Reading side-chain changes in a nanobody against a DUF493 protein

The target is a DUF493 domain-containing protein from Spirochaetaceae.

Target sequence: MKQELQFPLIYDLRVIYGGVATEGISKITRLLKDLSIECCNEVIKPGGKPNLSRLAFSITLISKEQMDSLYSNLNSVPGIKWAT

Starting nanobody, numbered sequentially along the chain: QVQLVESGGGLVQAGGSLRLSCAASRSDYRMYRVGWYRQAPGKQRELVADIKVFAIINYADSVKGRFTIARDNAKNTAYLQMNSLKPEDTAVYYCNAIVENGDLLELWGQGTQVTVSS

Every structure and outcome here comes from computed predictions, not from measurements of binding.

Q: In the binder's CDR3, Asp103 grazes target Gly47, and Leu105 grazes target Lys49 and Leu52. Does D103N with L105I reduce the predicted affinity?

A: Yes, sharply, so the starting design remains the baseline. The mutant cannot be placed reliably on the target. Both changes look mild, and the faint original contacts do not explain so large a loss.

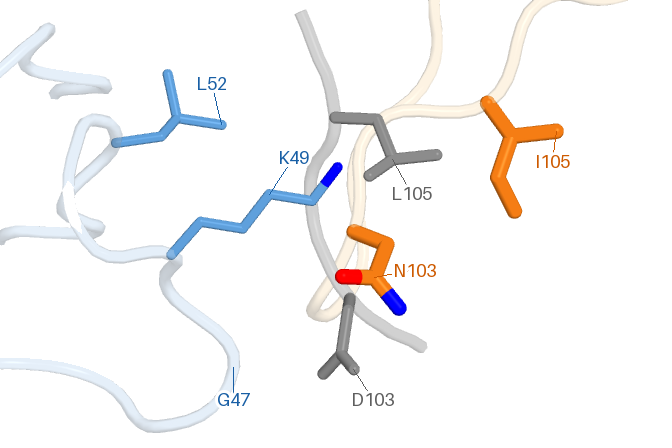
D103N and L105I near target Gly47, Lys49 and Leu52, with old side chains gray, new ones orange and target residues blue. Here and below, any dashes link polar atoms that lie close in one sampled model; the text follows the consensus of the predictions, so the two can differ.

Q: Binder Leu104, in CDR3, rests against target Ile16, Leu52 and Arg54 and shares a backbone hydrogen bond with Gly47. With L104S, would you expect a stronger or weaker binder?

A: Much weaker in the prediction, with no dependable binding pose, and the change is dropped. Serine is probably too small and polar to cover this largely hydrophobic patch.

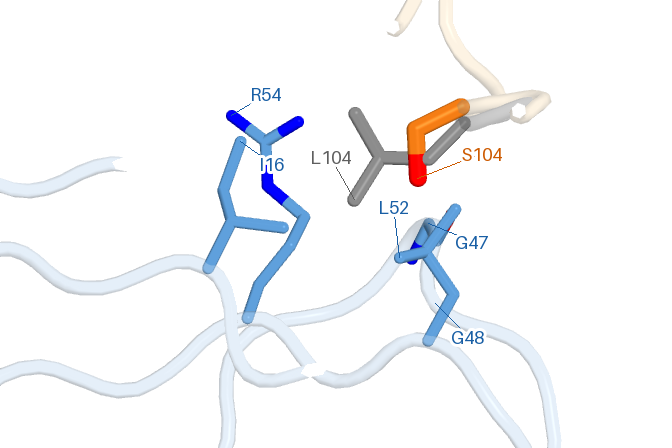
L104S overlaid on the baseline's pose, with target Ile16, Gly47, Leu52 and Arg54.

Q: In CDR1, binder Tyr32 lies against target Ile16 and Trp82, and binder Arg33 against target Lys81. Is the Y32R, R33Y mutant going to bind worse?

A: No, it is predicted to bind better, and it becomes the baseline. Both positions keep their partners, although binder Glu106 loses its salt bridge to target Lys81. Tyr33 may help by removing a positive charge beside that lysine, but neither change is tested alone.

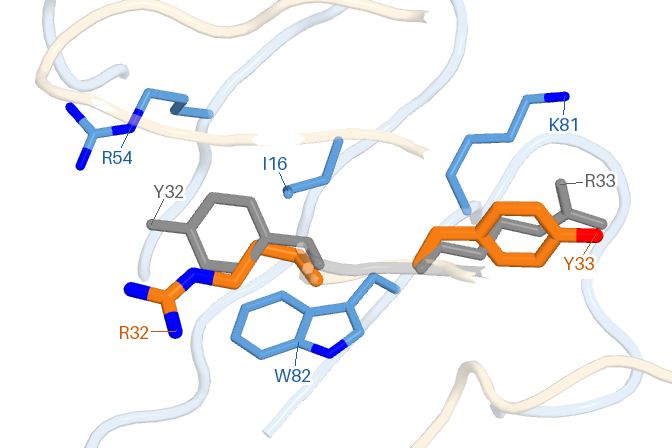
Y32R and R33Y beside target Ile16, Arg54, Lys81 and Trp82.

Q: Binder Tyr33 now touches target Lys81, while Ile56 in CDR2 sits on Tyr71 and Asn75 of the target's helix. Tighter or looser binding after Y33K with I56V?

A: Looser, as modelled, so the baseline stands. Lys33 touches target Lys81 and Trp82, Val56 loses Tyr71, and binder Asp103 gains a salt bridge to target Lys49. Repulsion between lysines, valine's shorter reach, or both may outweigh the additions.

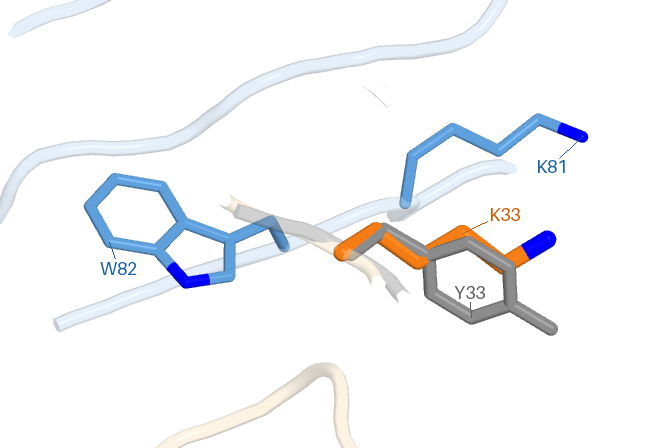
Y33K beside target Lys81 and Trp82.

Q: Y33V alone replaces the binder tyrosine that lies against target Lys81. Can you tell whether this mutant binds more tightly or more loosely than the baseline?

A: More loosely, by prediction, and Tyr33 stays. Val33 touches target Trp82 instead of Lys81, and binder Phe54 loses target Leu13 and Leu74. A broad ring probably covers the lysine's long carbon chain better than a small branched group can.

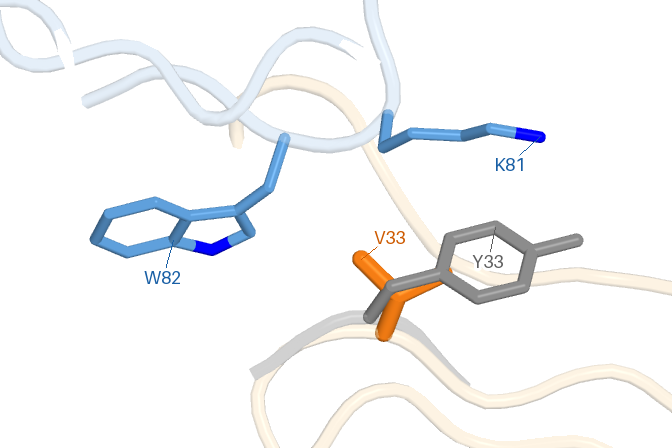
Y33V with target Lys81 and Trp82.

Q: In CDR2, binder Phe54 nestles among target Tyr11, Leu13, Tyr71, Leu74 and Thr84, with a backbone hydrogen bond to Ala83. Binder Asn58 hydrogen-bonds to target Asn75. True or false: the F54L, N58I mutant and the baseline bind about equally?

A: False; its computed binding is worse, and it is set aside. Leu54 keeps the backbone bond but packs only against Tyr71 and Thr84. Ile58, whose side chain cannot hydrogen-bond, just brushes Asn75. Either loss could be responsible.

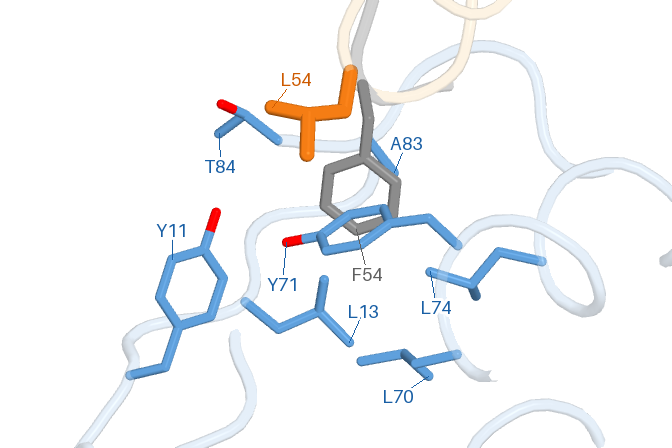
F54L among target Tyr11, Leu13, Tyr71, Leu74, Ala83 and Thr84.

Q: Binder Phe54 occupies that same hydrophobic site, and binder Leu105 lightly touches target Lys49 and Leu52. Does F54L with L105P reduce affinity?

A: Yes, predicted affinity falls steeply, no credible pose emerges, and the baseline holds. Proline restricts the backbone and removes an amide hydrogen, so it may distort CDR3 next to Leu104, though its effect cannot be separated from that of F54L.

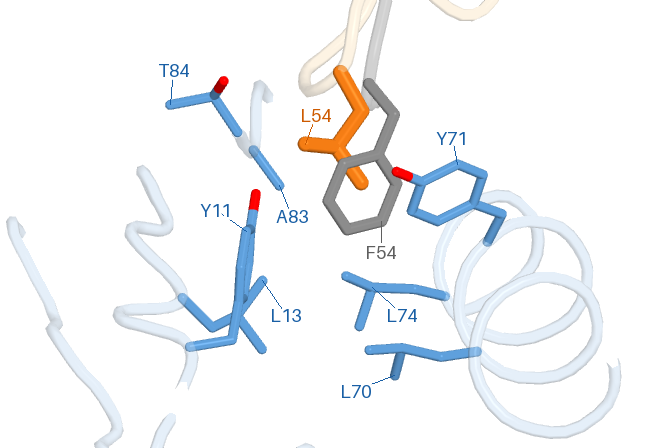
F54L overlaid on the baseline's pose, with target Tyr11, Leu13, Tyr71 and Leu74.

Q: Binder Tyr33 covers target Lys81, and binder Phe54 sits by target Tyr11, Leu13 and the helix. If Y33N and F54I are made, would you call the result a stronger or weaker binder?

A: Far weaker, as computed, and neither change is kept. There is no trustworthy pose to inspect. Replacing two aromatic rings with smaller groups plausibly strips packing from both loops at once.

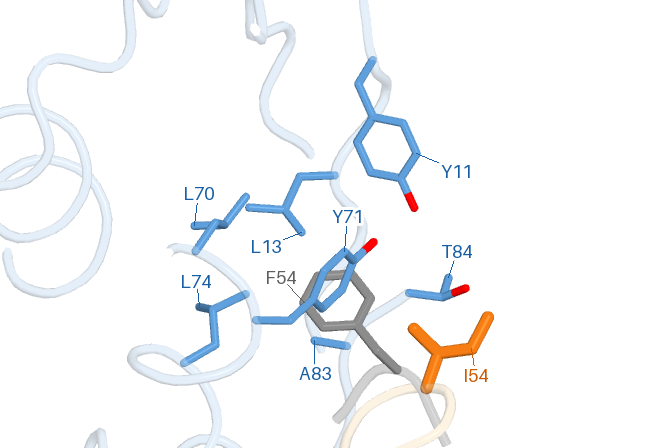
F54I with target Tyr11, Leu13, Tyr71 and Leu74.

Q: Binder Ile56 contacts target Tyr71 and Asn75, and Ile98 in CDR3 contacts target Ile16, Leu52 and Lys81. Will the I56F, I98H mutant bind worse?

A: Yes, it is expected to, so both isoleucines stay. Phe56 loses Tyr71 and His98 loses Ile16, while binder Lys52 picks up target Asn75. Flat rings may fit these spots less well than branched aliphatic chains, and histidine is also more polar.

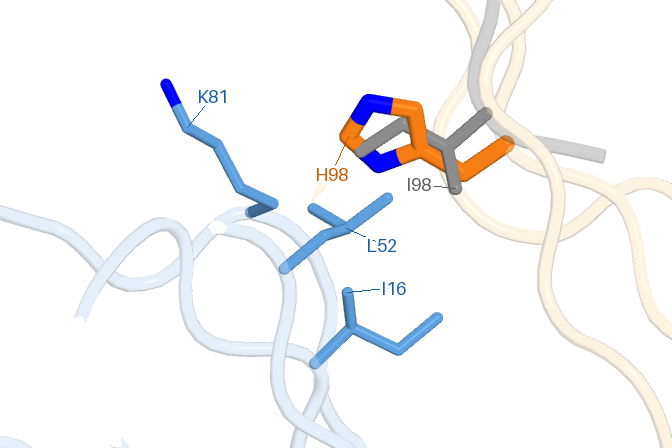
I98H beside target Ile16, Leu52 and Lys81.

Q: Binder Val53, in CDR2, presses against target Leu74, Asn75 and Ala83. Tighter or looser after V53G?

A: Tighter in the prediction, making this the new baseline. Gly53 only skims target Trp82 and Ala83, and binder Phe54 loses target Leu13, Leu74 and Thr84, so the contacts do not explain the gain. Glycine may relieve crowding or allow a backbone shape that valine resists.

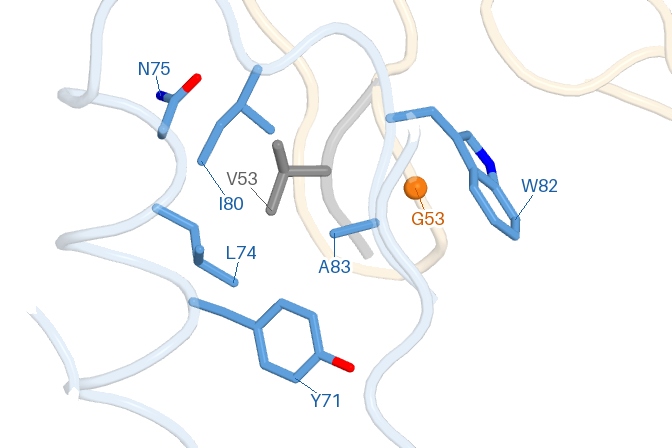
V53G near target Leu74, Asn75, Trp82 and Ala83.

Q: Binder Phe54 now merely brushes target Ala83, while binder Ile98 still meets target Ile16, Leu52 and Lys81. Would you say the F54A, I98V mutant binds more tightly or more loosely than the baseline?

A: Neither; it is modelled to bind about as well, and the baseline is unchanged. Ala54 makes no lasting contact, and Val98 keeps Ile16 and Leu52 but loses Lys81. The ring at 54 seems dispensable by now, and valine probably preserves the useful hydrophobic packing at 98.

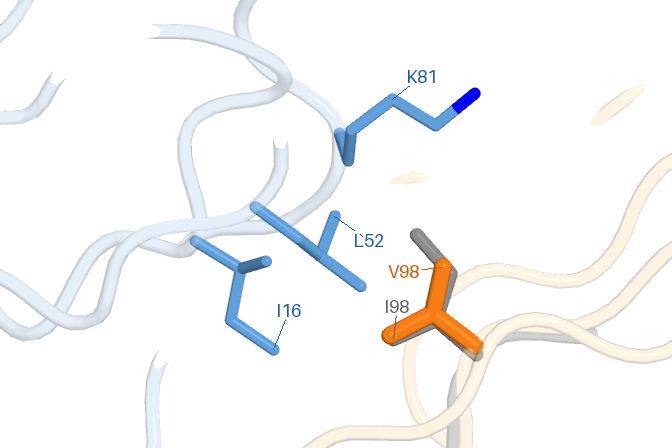
I98V beside target Ile16, Leu52 and Lys81.

Q: Binder Asn58 hydrogen-bonds to target Asn75, and Gly102 in CDR3 skims target Pro46, Gly47 and Arg54. The claim is that N58L with G102Q leaves binding about the same. True or false?

A: False; predicted binding is worse, and the pair is dropped. Leu58 has no stable contact, binder Ile56 loses target Tyr71, and Gln102 touches as lightly as glycine does. The missing hydrogen bond is a likely cause, as with N58I, but both come with a second change.

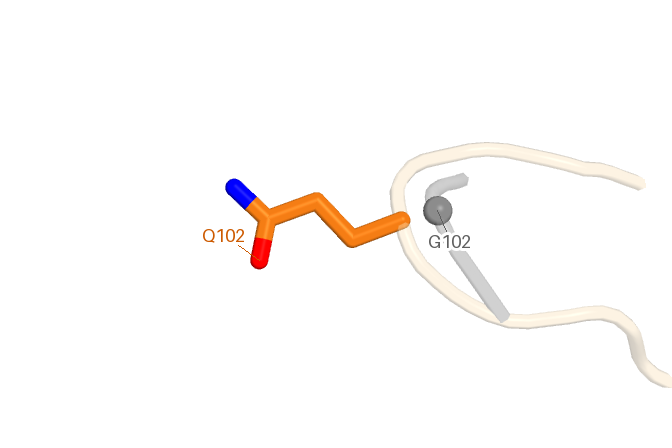
G102Q, with no target residue near enough to be drawn.

Q: Binder Tyr33 and Lys52, the latter in CDR2, both lean on target Lys81, and Lys52 shares a backbone hydrogen bond with target Ala83. Does Y33H with K52R lower affinity?

A: Yes, the computed drop is large, and the baseline stays. Yet those contacts survive, and Arg52 adds hydrogen bonds to target Asn75 and the backbone of Ile80. The contacts leave the loss unexplained: extra hydrogen bonds need not make a better design.

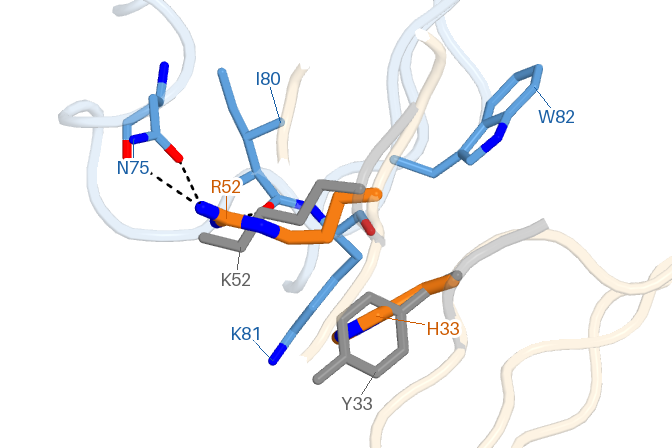
K52R and Y33H with target Asn75, Ile80, Lys81 and Trp82.

Q: Binder Phe54 grazes target Ala83, and its CDR2 neighbor Ala55 has no regular partner on the target. Would F54A with A55R give a stronger or weaker binder?

A: Stronger, by prediction, and this becomes the baseline. Ala54 still grazes Ala83, Arg55 lies against target Met67 and Tyr71, and binder Lys52 gains a hydrogen bond to the backbone of target Ile80. Arginine's long chain and flat end suit methionine and aromatic surfaces, so it may supply a new grip, perhaps with room freed by F54A.

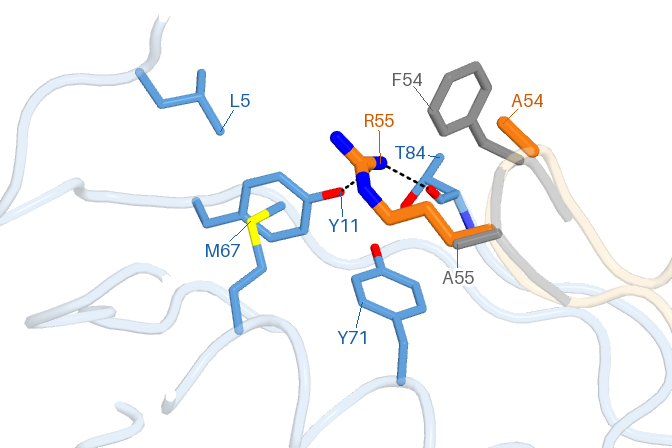
A55R and F54A near target Leu5, Tyr11, Met67, Tyr71 and Thr84.

Q: Binder Tyr33 meets target Lys81, while binder Leu104 covers target Ile16, Leu52 and Arg54 and bonds to Gly47 through the backbone. Is the Y33S, L104Y mutant going to bind worse?

A: Yes, far worse as modelled, without a convincing pose, and it is discarded. Serine probably gives up the packing on Lys81, and tyrosine may be too bulky for leucine's place.

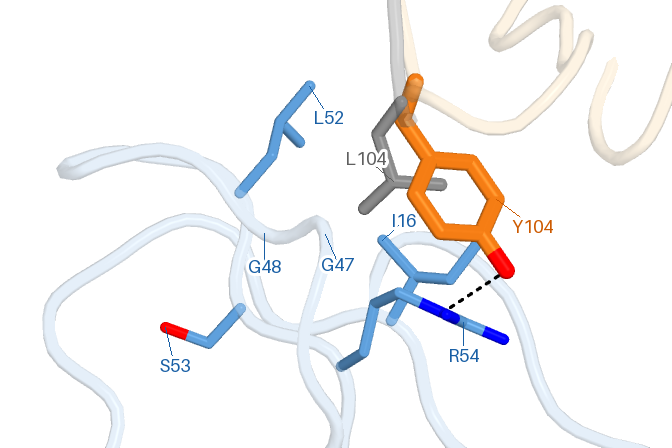
L104Y with target Ile16, Gly47, Leu52 and Arg54.

Q: Binder Gly53 skims target Trp82 and Ala83, and binder Arg55 rests on target Met67 and Tyr71. Tighter or looser after G53V with R55A?

A: Looser in the prediction, so the baseline holds. Val53 contacts target Tyr71, Leu74 and Asn75, and binder Arg32 and Lys52 gain hydrogen bonds to target Trp82 and Asn75, respectively. Ala55, however, has no steady partner. Losing the arginine's grip, renewed strain at 53, or both could account for the result.

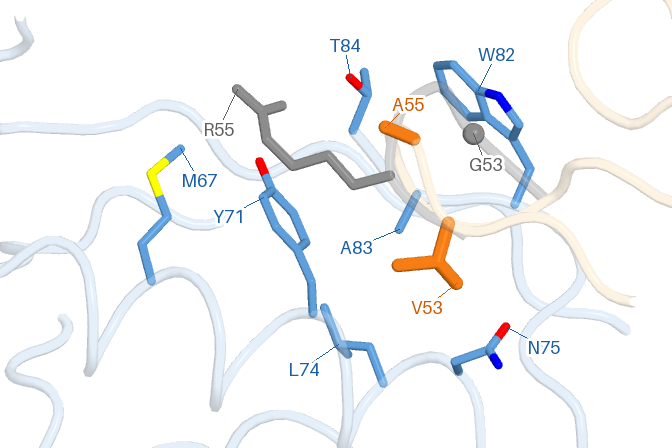
G53V and R55A with target Met67, Tyr71, Leu74, Asn75 and Trp82.

The best design overall carries Y32R, R33Y, V53G, F54A and A55R. It is predicted to bind far better than the starting nanobody, with moderate confidence in its modelled interface.

Final sequence: QVQLVESGGGLVQAGGSLRLSCAASRSDYRMRYVGWYRQAPGKQRELVADIKGARIINYADSVKGRFTIARDNAKNTAYLQMNSLKPEDTAVYYCNAIVENGDLLELWGQGTQVTVSS

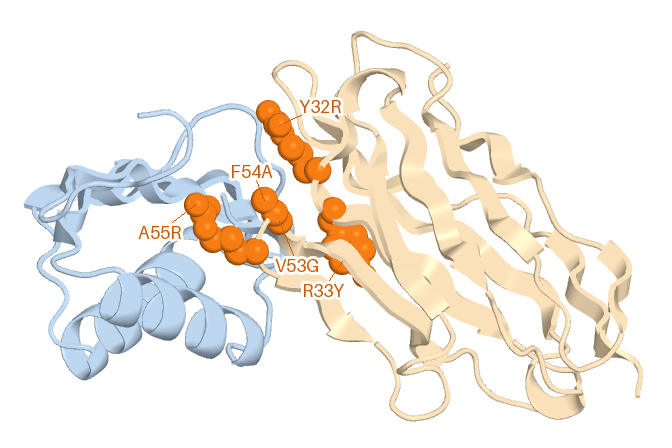
The whole final complex, with the target pale blue, the binder pale orange and side chains that differ from the start as orange spheres.

The predictions favor a binder that covers target Ile16 and Leu52 with branched hydrophobic side chains: leucine at 104, with its backbone bonded to target Gly47, and isoleucine or perhaps valine at 98. Nearby, binder Glu100 forms a salt bridge with target Arg54. Along the target strand from Lys81 to Ala83, they favor binder Arg32 against Trp82, a neutral tyrosine ring at 33 against Lys81, and binder Lys52 hydrogen-bonded to the target backbone.

At the target helix, the favored binder places Arg55 on Met67 and Tyr71, Ile56 on Tyr71 and Asn75, and a polar Asn58 bonded to Asn75. Glycine is preferred to valine at 53, and once it is there, position 54 can be as small as alanine.

The predictions discourage small or positively charged residues at 33 and serine at 104. On the less certain evidence of paired changes, they also discourage rings at 56, 98 and 104, hydrophobic residues at 58, histidine at 33 with arginine at 52, and even mild substitutions flanking Leu104.